Side-chain replacements in a minibinder against a bacterial DUF3768 protein

The target was a bacterial DUF3768 domain-containing protein.

Target sequence: MESQSDDACLQSTQDRKLRIRELNDALRKGRGQGQLFVTPGVIDLANGALPDIVVMVSEFDEFTEENDPHGEHDFGAFTYRGEKLFWKIDYYDRSLQAGSDDPADDAVTMRVLTIMLAREY

Starting minibinder: MKNIKIYFERKKNFLFLYSEEGLLAIANLESKNILYAVMDEELKKVAEEAFKEGPPDDINFIYYQ

In silico complex, binder last:
Amino acid sequence: MESQSDDACLQSTQDRKLRIRELNDALRKGRGQGQLFVTPGVIDLANGALPDIVVMVSEFDEFTEENDPHGEHDFGAFTYRGEKLFWKIDYYDRSLQAGSDDPADDAVTMRVLTIMLAREY
Amino acid sequence: MKNIKIYFERKKNFLFLYSEEGLLAIANLESKNILYAVMDEELKKVAEEAFKEGPPDDINFIYYQ
Repeated sequence: MESQSDDACLQSTQDRKLRIRELNDALRKGRGQGQLFVTPGVIDLANGALPDIVVMVSEFDEFTEENDPHGEHDFGAFTYRGEKLFWKIDYYDRSLQAGSDDPADDAVTMRVLTIMLAREY
Repeated sequence: MKNIKIYFERKKNFLFLYSEEGLLAIANLESKNILYAVMDEELKKVAEEAFKEGPPDDINFIYYQ
């Protein structure tokens, strides 16, 4: 196993993960491309305050090795008014027919951020 | 189709669109690209048109008929 080859492969993998992370963070914070889906359970829980939940998700920063093992910032758990919620980002092609061919490329990817109750997962 | 009152609210990088009955849509503040909209197609079209017009000047609310 050659050190140079391993370093180049690791760097390329880290660069790709960083790009995916940046695109995910941008969507979550309201600056990127994508769609937001909110489950009926979350709509009911919010009881008209859905914007507060969306802002909480945009400000989420509690990534851990357990919940973000790949560093992509594509999932998080949080609590709103005593209820446990999840948010997650999935990568589809632009037609929403299949998974994305390249999640690091917004031109071919539709990111979907879903906010749901933990019990709906 | 009825006349409805609509309101905008800015919060962080988001632009929220409401009617008197509740939230209609969420968009990117700068681009106005819609991130979320209600499933009702008539109300979704209202939201799409409202985001094209945008809030007047620096007011967070507009009346839309």

All structures and binding effects here were predicted by a model, so experiments might show something different.

1. The first mutant had tyrosine in place of the binder's Phe16 and was predicted to bind more weakly than the starting design. Phe16, on strand 2, had rested against target Pro51, whereas the mutant could not be placed reliably. A hydroxyl may have been costly to bury in that nonpolar contact. The starting design remained the template, the best design so far.

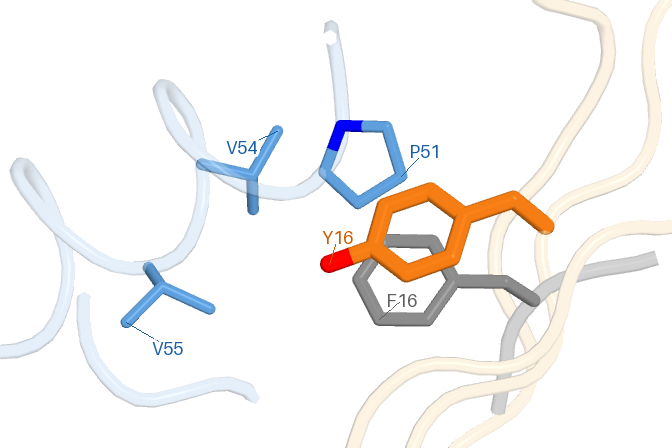
Tyrosine (orange) in place of Phe16 (gray), with target Pro51, Val54 and Val55 in blue. Throughout, dashed lines are the polar contacts of just the one model drawn; the text follows the consensus of the predictions, so the two can differ.

2. Serine in place of Leu23, on strand 3, reduced predicted binding. The leucine had covered Leu50 and Pro51 on a target helix, and with serine the model settled on no clear complex. A small polar group was probably a poor match for that hydrophobic patch.

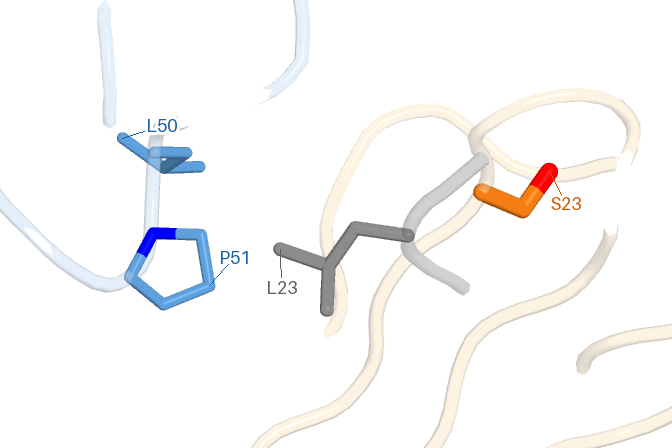
Serine in place of Leu23, laid onto the earlier design's pose, with target Leu50 and Pro51.

3. Alanine in place of Leu23 was disfavored by the calculation, and the binder's position was again uncertain. Since alanine is nonpolar, this suggested that reaching target Leu50 and Pro51 required bulk as well as hydrophobic character.

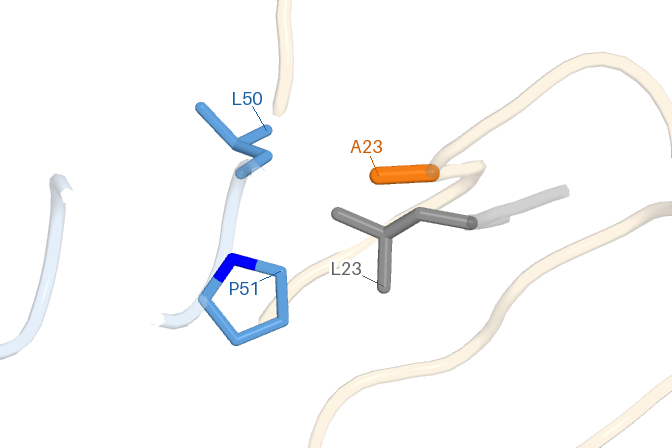
Alanine in place of Leu23, with target Leu50 and Pro51.

4. With valine in place of Asn13, predicted binding was reduced. This loop asparagine had hydrogen-bonded to the backbone of target Lys29 and lain against Gly30 and Arg31. Valine's side chain cannot form such a bond, which may explain why no convincing complex emerged.

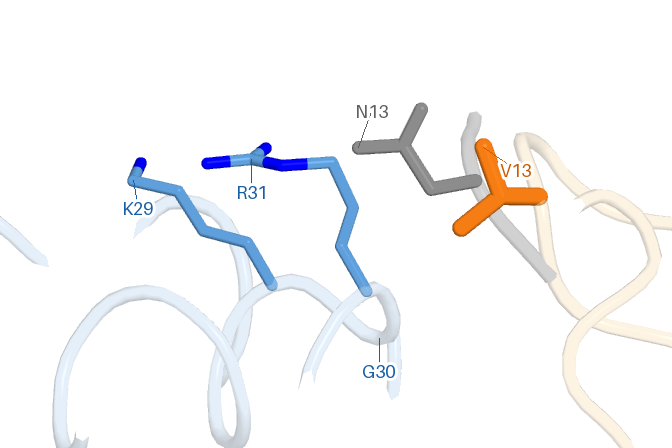
Valine in place of Asn13, with target Lys29, Gly30 and Arg31.

5. Glutamate in place of Asn3 left predicted binding about the same. Neither residue made a lasting contact with the target from this loop, so the added charge had no evident partner. The starting design was still the template.

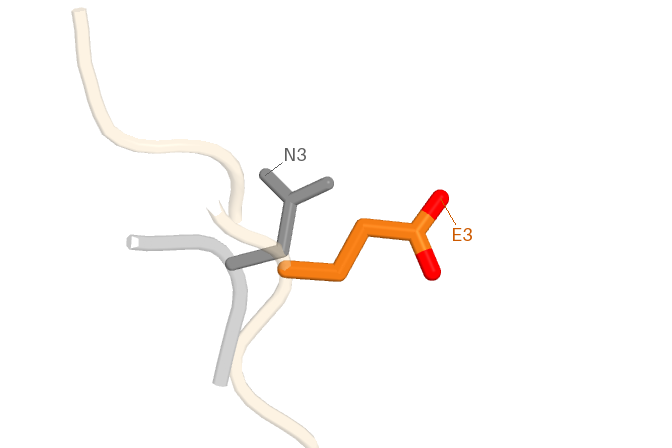
Glutamate in place of Asn3, with no target residue close enough to draw.

6. The mutant with arginine in place of Lys11, on strand 1, was predicted to bind more tightly. Both residues formed a salt bridge with target Asp52 and leaned on Val55. With the partners unchanged, the gain may have come from arginine's flat guanidinium group, which can meet a carboxylate with paired hydrogen bonds. This mutant became the template.

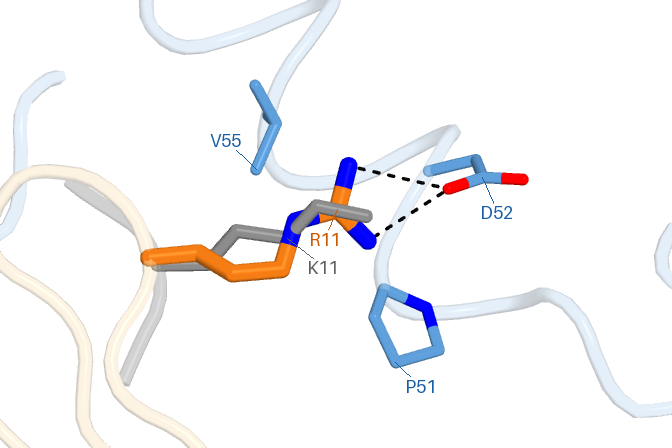
Arginine in place of Lys11, with target Pro51, Asp52 and Val55.

7. Methionine in place of Arg11 was strongly disfavored, and no dependable binding arrangement was found. Methionine offered a long chain that could in principle lie against target Val55, but no charge for Asp52. The salt bridge therefore appeared to matter, and arginine stayed.

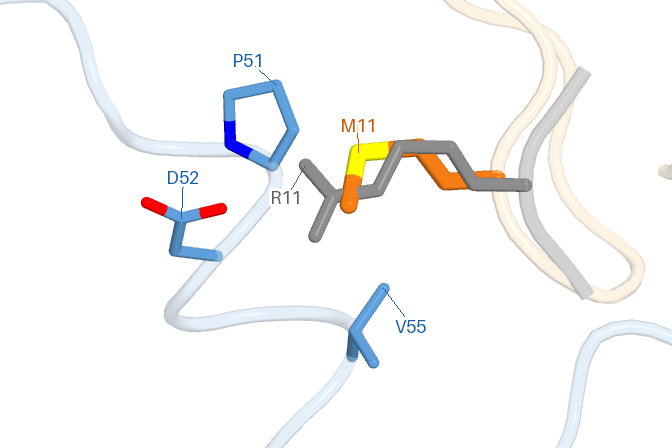
Methionine in place of Arg11, with target Pro51, Asp52 and Val55.

8. Tyrosine in place of Lys12 reduced predicted binding and was not kept. The loop lysine had touched target Val55 and formed a salt bridge with Glu59. Tyrosine lay against both and hydrogen-bonded to Glu59, but a neutral bond apparently did not make up for the charge pair.

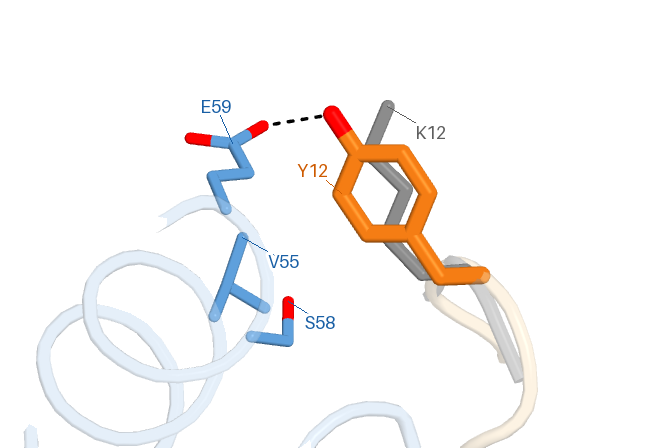
Tyrosine in place of Lys12, with target Val55, Ser58 and Glu59.

9. Alanine in place of Leu23, now on the Arg11 template, gave a mutant predicted to bind much more weakly. Without leucine to cover target Leu50 and Pro51, the model again found no reliable placement. Arg11 evidently could not compensate for the missing hydrophobic contact.

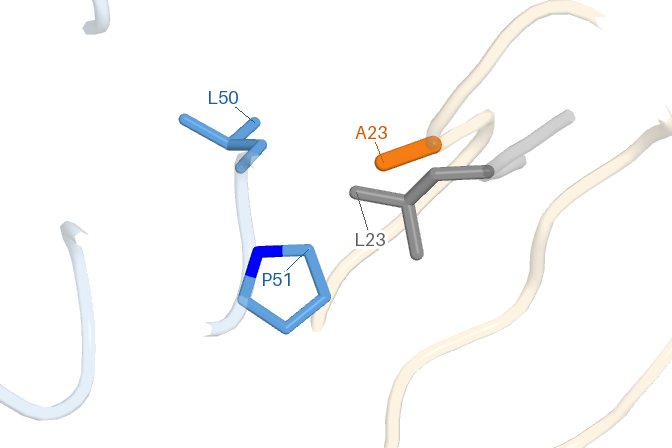
Alanine in place of Leu23, shown with target Leu50 and Pro51.

10. With aspartate in place of Asn13, predicted binding was essentially unchanged. In this template the asparagine hydrogen-bonded to target Arg31 and to the Lys29 backbone. Aspartate gave up the contacts with Lys29 and Gly30 but formed a salt bridge with Arg31, seemingly an even trade. The template kept asparagine.

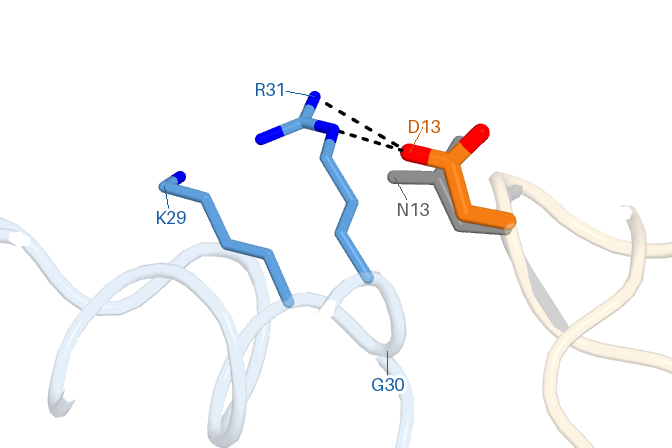
Aspartate in place of Asn13, with target Lys29, Gly30 and Arg31.

11. Methionine in place of Tyr18, on strand 2, was disfavored by the calculation. Either residue touched target Pro51, but in the mutant the binder's Tyr36 lost contact with target Val38 and Leu50. The cost may thus have been indirect, arising from how the sheet sat on the target.

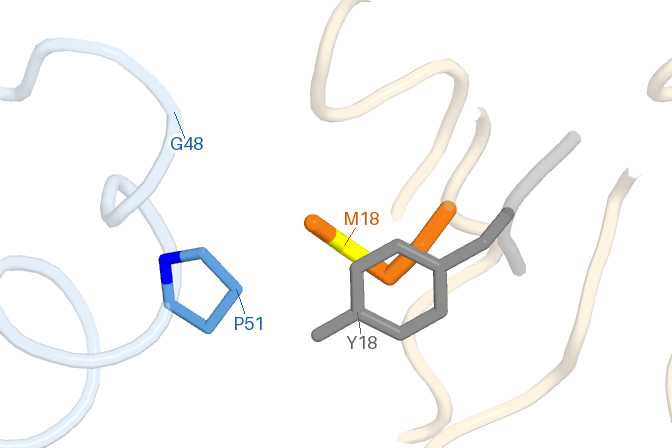
Methionine in place of Tyr18, with target Gly48 and Pro51.

12. Phenylalanine in place of Leu35, on strand 4, made little difference to predicted binding and was not adopted. Leu35 had paired backbone to backbone with target Leu36, whereas phenylalanine nestled among target Leu36, Phe37, Val38 and Ile43. Binder Ile26 gained contacts with target Leu36 and Leu50, but binder Tyr18 left Pro51 and binder Asn28 left Arg31. Gains and losses appeared to cancel.

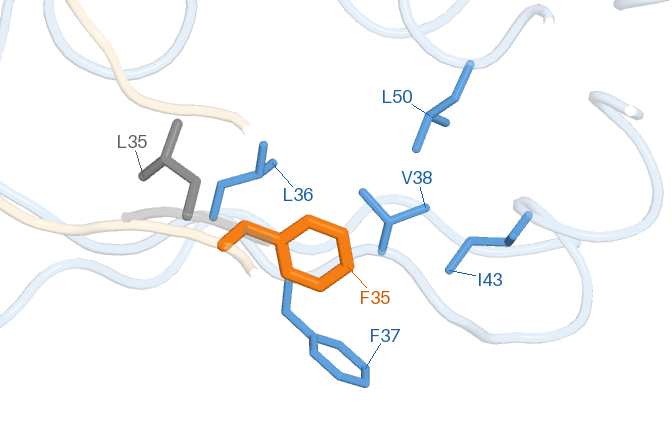
Phenylalanine in place of Leu35, with the old binder laid onto the new pose beside target Leu36, Phe37, Val38, Ile43 and Leu50.

13. Phenylalanine in place of Tyr64 improved predicted binding. Neither ring steadily touched the target from this loop near the binder's end, and elsewhere binder Asn28 lost its contacts with target Arg31. The contacts did not explain the gain. The new template carried Arg11 and Phe64.

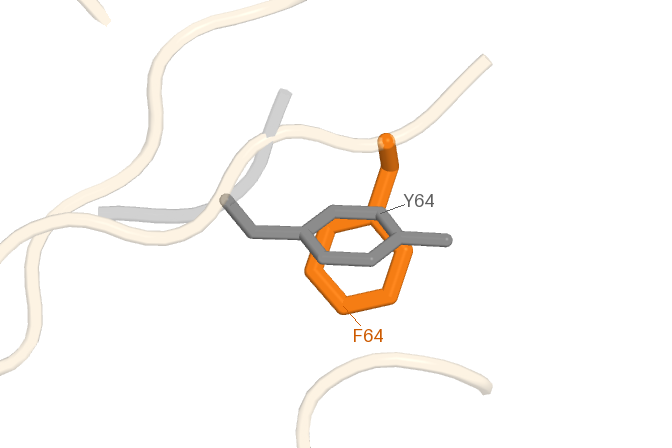
Phenylalanine in place of Tyr64, with the old binder laid onto the new pose and no target residue near enough to draw.

14. With phenylalanine in place of Tyr18, predicted binding was greatly reduced. Tyrosine had only grazed target Pro51; phenylalanine pressed against it, and binder Phe16 reached target Val54. However, binder Leu23 lost target Pro51, binder Tyr36 lost target Val38, and binder Asn28 lost a hydrogen bond to the target's Gly32 backbone. Together with the methionine result, this suggested that Tyr18 helped position other contacts.

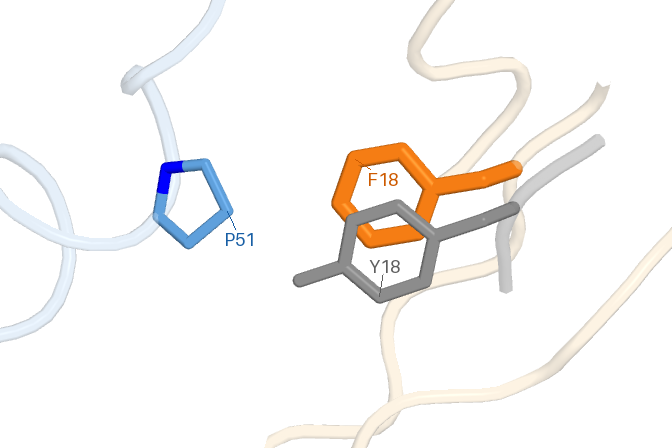
Phenylalanine in place of Tyr18, with target Pro51.

15. Phenylalanine in place of Tyr36, on strand 4, was favored by the calculation. Tyrosine had lain against target Leu36, Val38 and Leu50. The binder now shifted, and Phe36 used its backbone to hydrogen-bond with target Gln35 and the Leu36 backbone. Binder Glu9 and Arg11 reached target Pro51 and binder Phe14 reached Val55, while binder Asn13 released target residues 29 to 31. Removing the hydroxyl may have allowed a better overall fit. Phe36 joined Arg11 and Phe64 in the template.

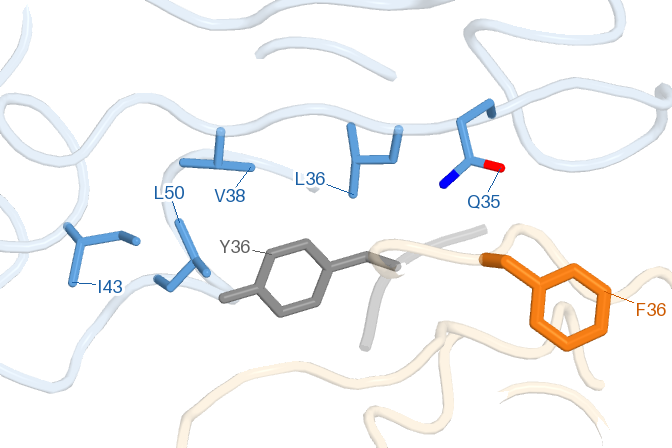
Phenylalanine in place of Tyr36, with target Gln35, Leu36, Val38, Ile43 and Leu50.

16. The mutant with lysine in place of Arg11 was predicted to bind far more weakly. Arginine had paired with target Asp52 while lying across Pro51 and Val55, and the reversion left the binder's placement uncertain. Although lysine had reached Asp52 in the starting design, charge alone seemed insufficient here, pointing to arginine's shape and reach.

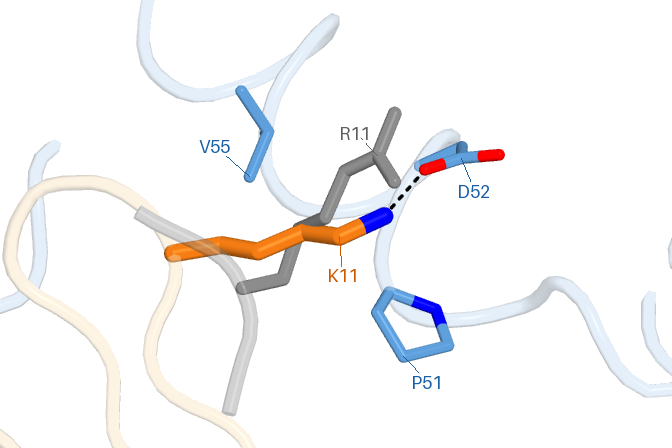
Lysine in place of Arg11, with target Pro51, Asp52 and Val55.

17. Methionine in place of Leu35 left predicted binding roughly unchanged. In the shifted complex, leucine touched target Leu27, Gly34, Gln35 and Leu36. Methionine exchanged Gly34 for target Leu113, while binder Asn33 lost its hydrogen bonds to the target backbone at Gly30 and Gly32. The position seemed tolerant of sizeable hydrophobic side chains, and leucine stayed.

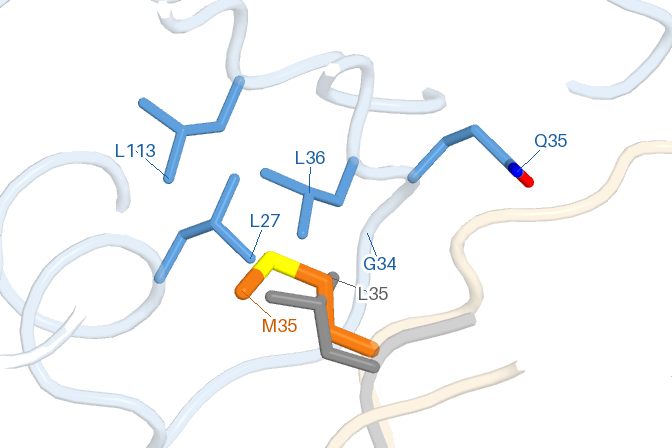
Methionine in place of Leu35, with target Leu27, Gly34, Gln35, Leu36 and Leu113.

18. Phenylalanine in place of Tyr63 was heavily disfavored. Neither loop residue held a steady target contact, yet the binder moved: its Asn13 returned to target Lys29 and Gly30, while its Glu9, Phe14 and Ile26 lost target Pro51, Val55 and Val54, respectively. Losing those helix contacts may have been the cost, but nothing local explained the movement.

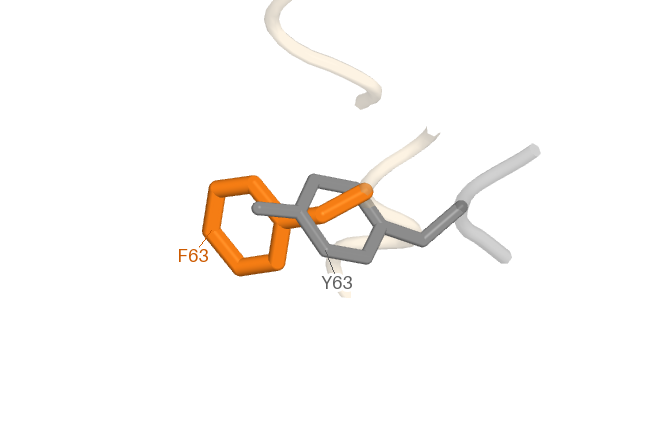
Phenylalanine in place of Tyr63, with no target residue close enough to show.

19. Tyrosine in place of Leu23 sharply reduced predicted binding. Leucine had touched target Leu50; tyrosine also reached Pro51 and Gly48, hydrogen-bonding to the latter's backbone. The binder shifted, however, separating its Phe14 and Ile26 from target Val55 and Val54 and breaking the bond from its Asn28 to target Lys29. The larger ring perhaps gained local contacts at the expense of the wider fit, and the template was retained.

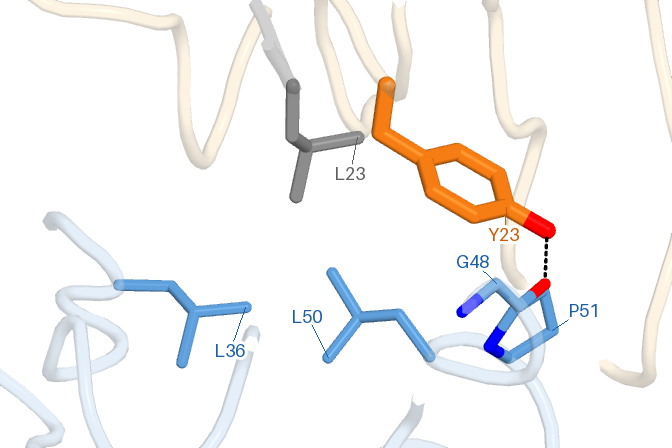
Tyrosine in place of Leu23, with target Leu36, Gly48, Leu50 and Pro51.

The best design was mutant 15, with arginine in place of Lys11 and phenylalanine in place of both Tyr36 and Tyr64. It was predicted to bind far more tightly than the starting design, and its interface was modelled with confidence.

Final sequence: MKNIKIYFERRKNFLFLYSEEGLLAIANLESKNILFAVMDEELKKVAEEAFKEGPPDDINFIYFQ

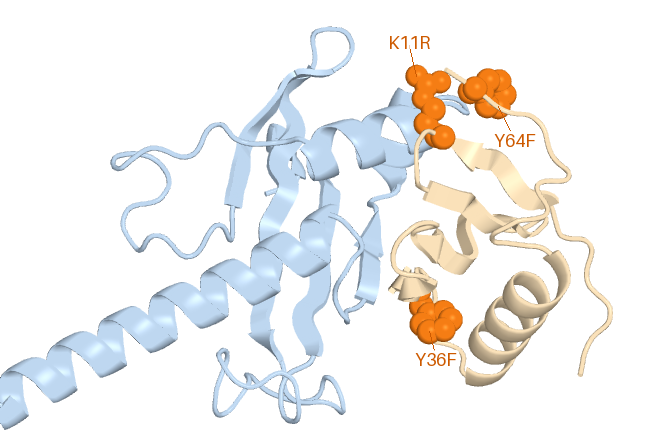
The final complex, with the target pale blue, the binder pale orange and the side chains that differ from the start as orange spheres.

The predictions favored a binder that covered the target helix from Leu50 to Glu59 with nonpolar side chains and met its acids with positive ones. That meant arginine at binder position 11 for Asp52, lysine at 12 for Glu59, phenylalanine at 16 for Pro51 and Val54, and leucine at 23 for Leu50. Binder Phe14 and Ile26 added to this cover, while binder Asn28 and Asn33 bonded to the target backbone between Lys29 and Gly32, although these four were never varied. Against the target strand at Gln35 and Leu36, the calculation preferred phenylalanine to tyrosine at binder position 36 and accepted leucine, methionine or phenylalanine at 35.

The predictions argued against removing the charge at 11 or 12, putting a small residue or tyrosine at 23, and using valine at 13 while that loop touched the target. Aromatic hydroxyls had to be judged site by site: phenylalanine was favored at 16, 36 and 64, but tyrosine at 18 and 63, even though some of these positions had little or no contact with the target.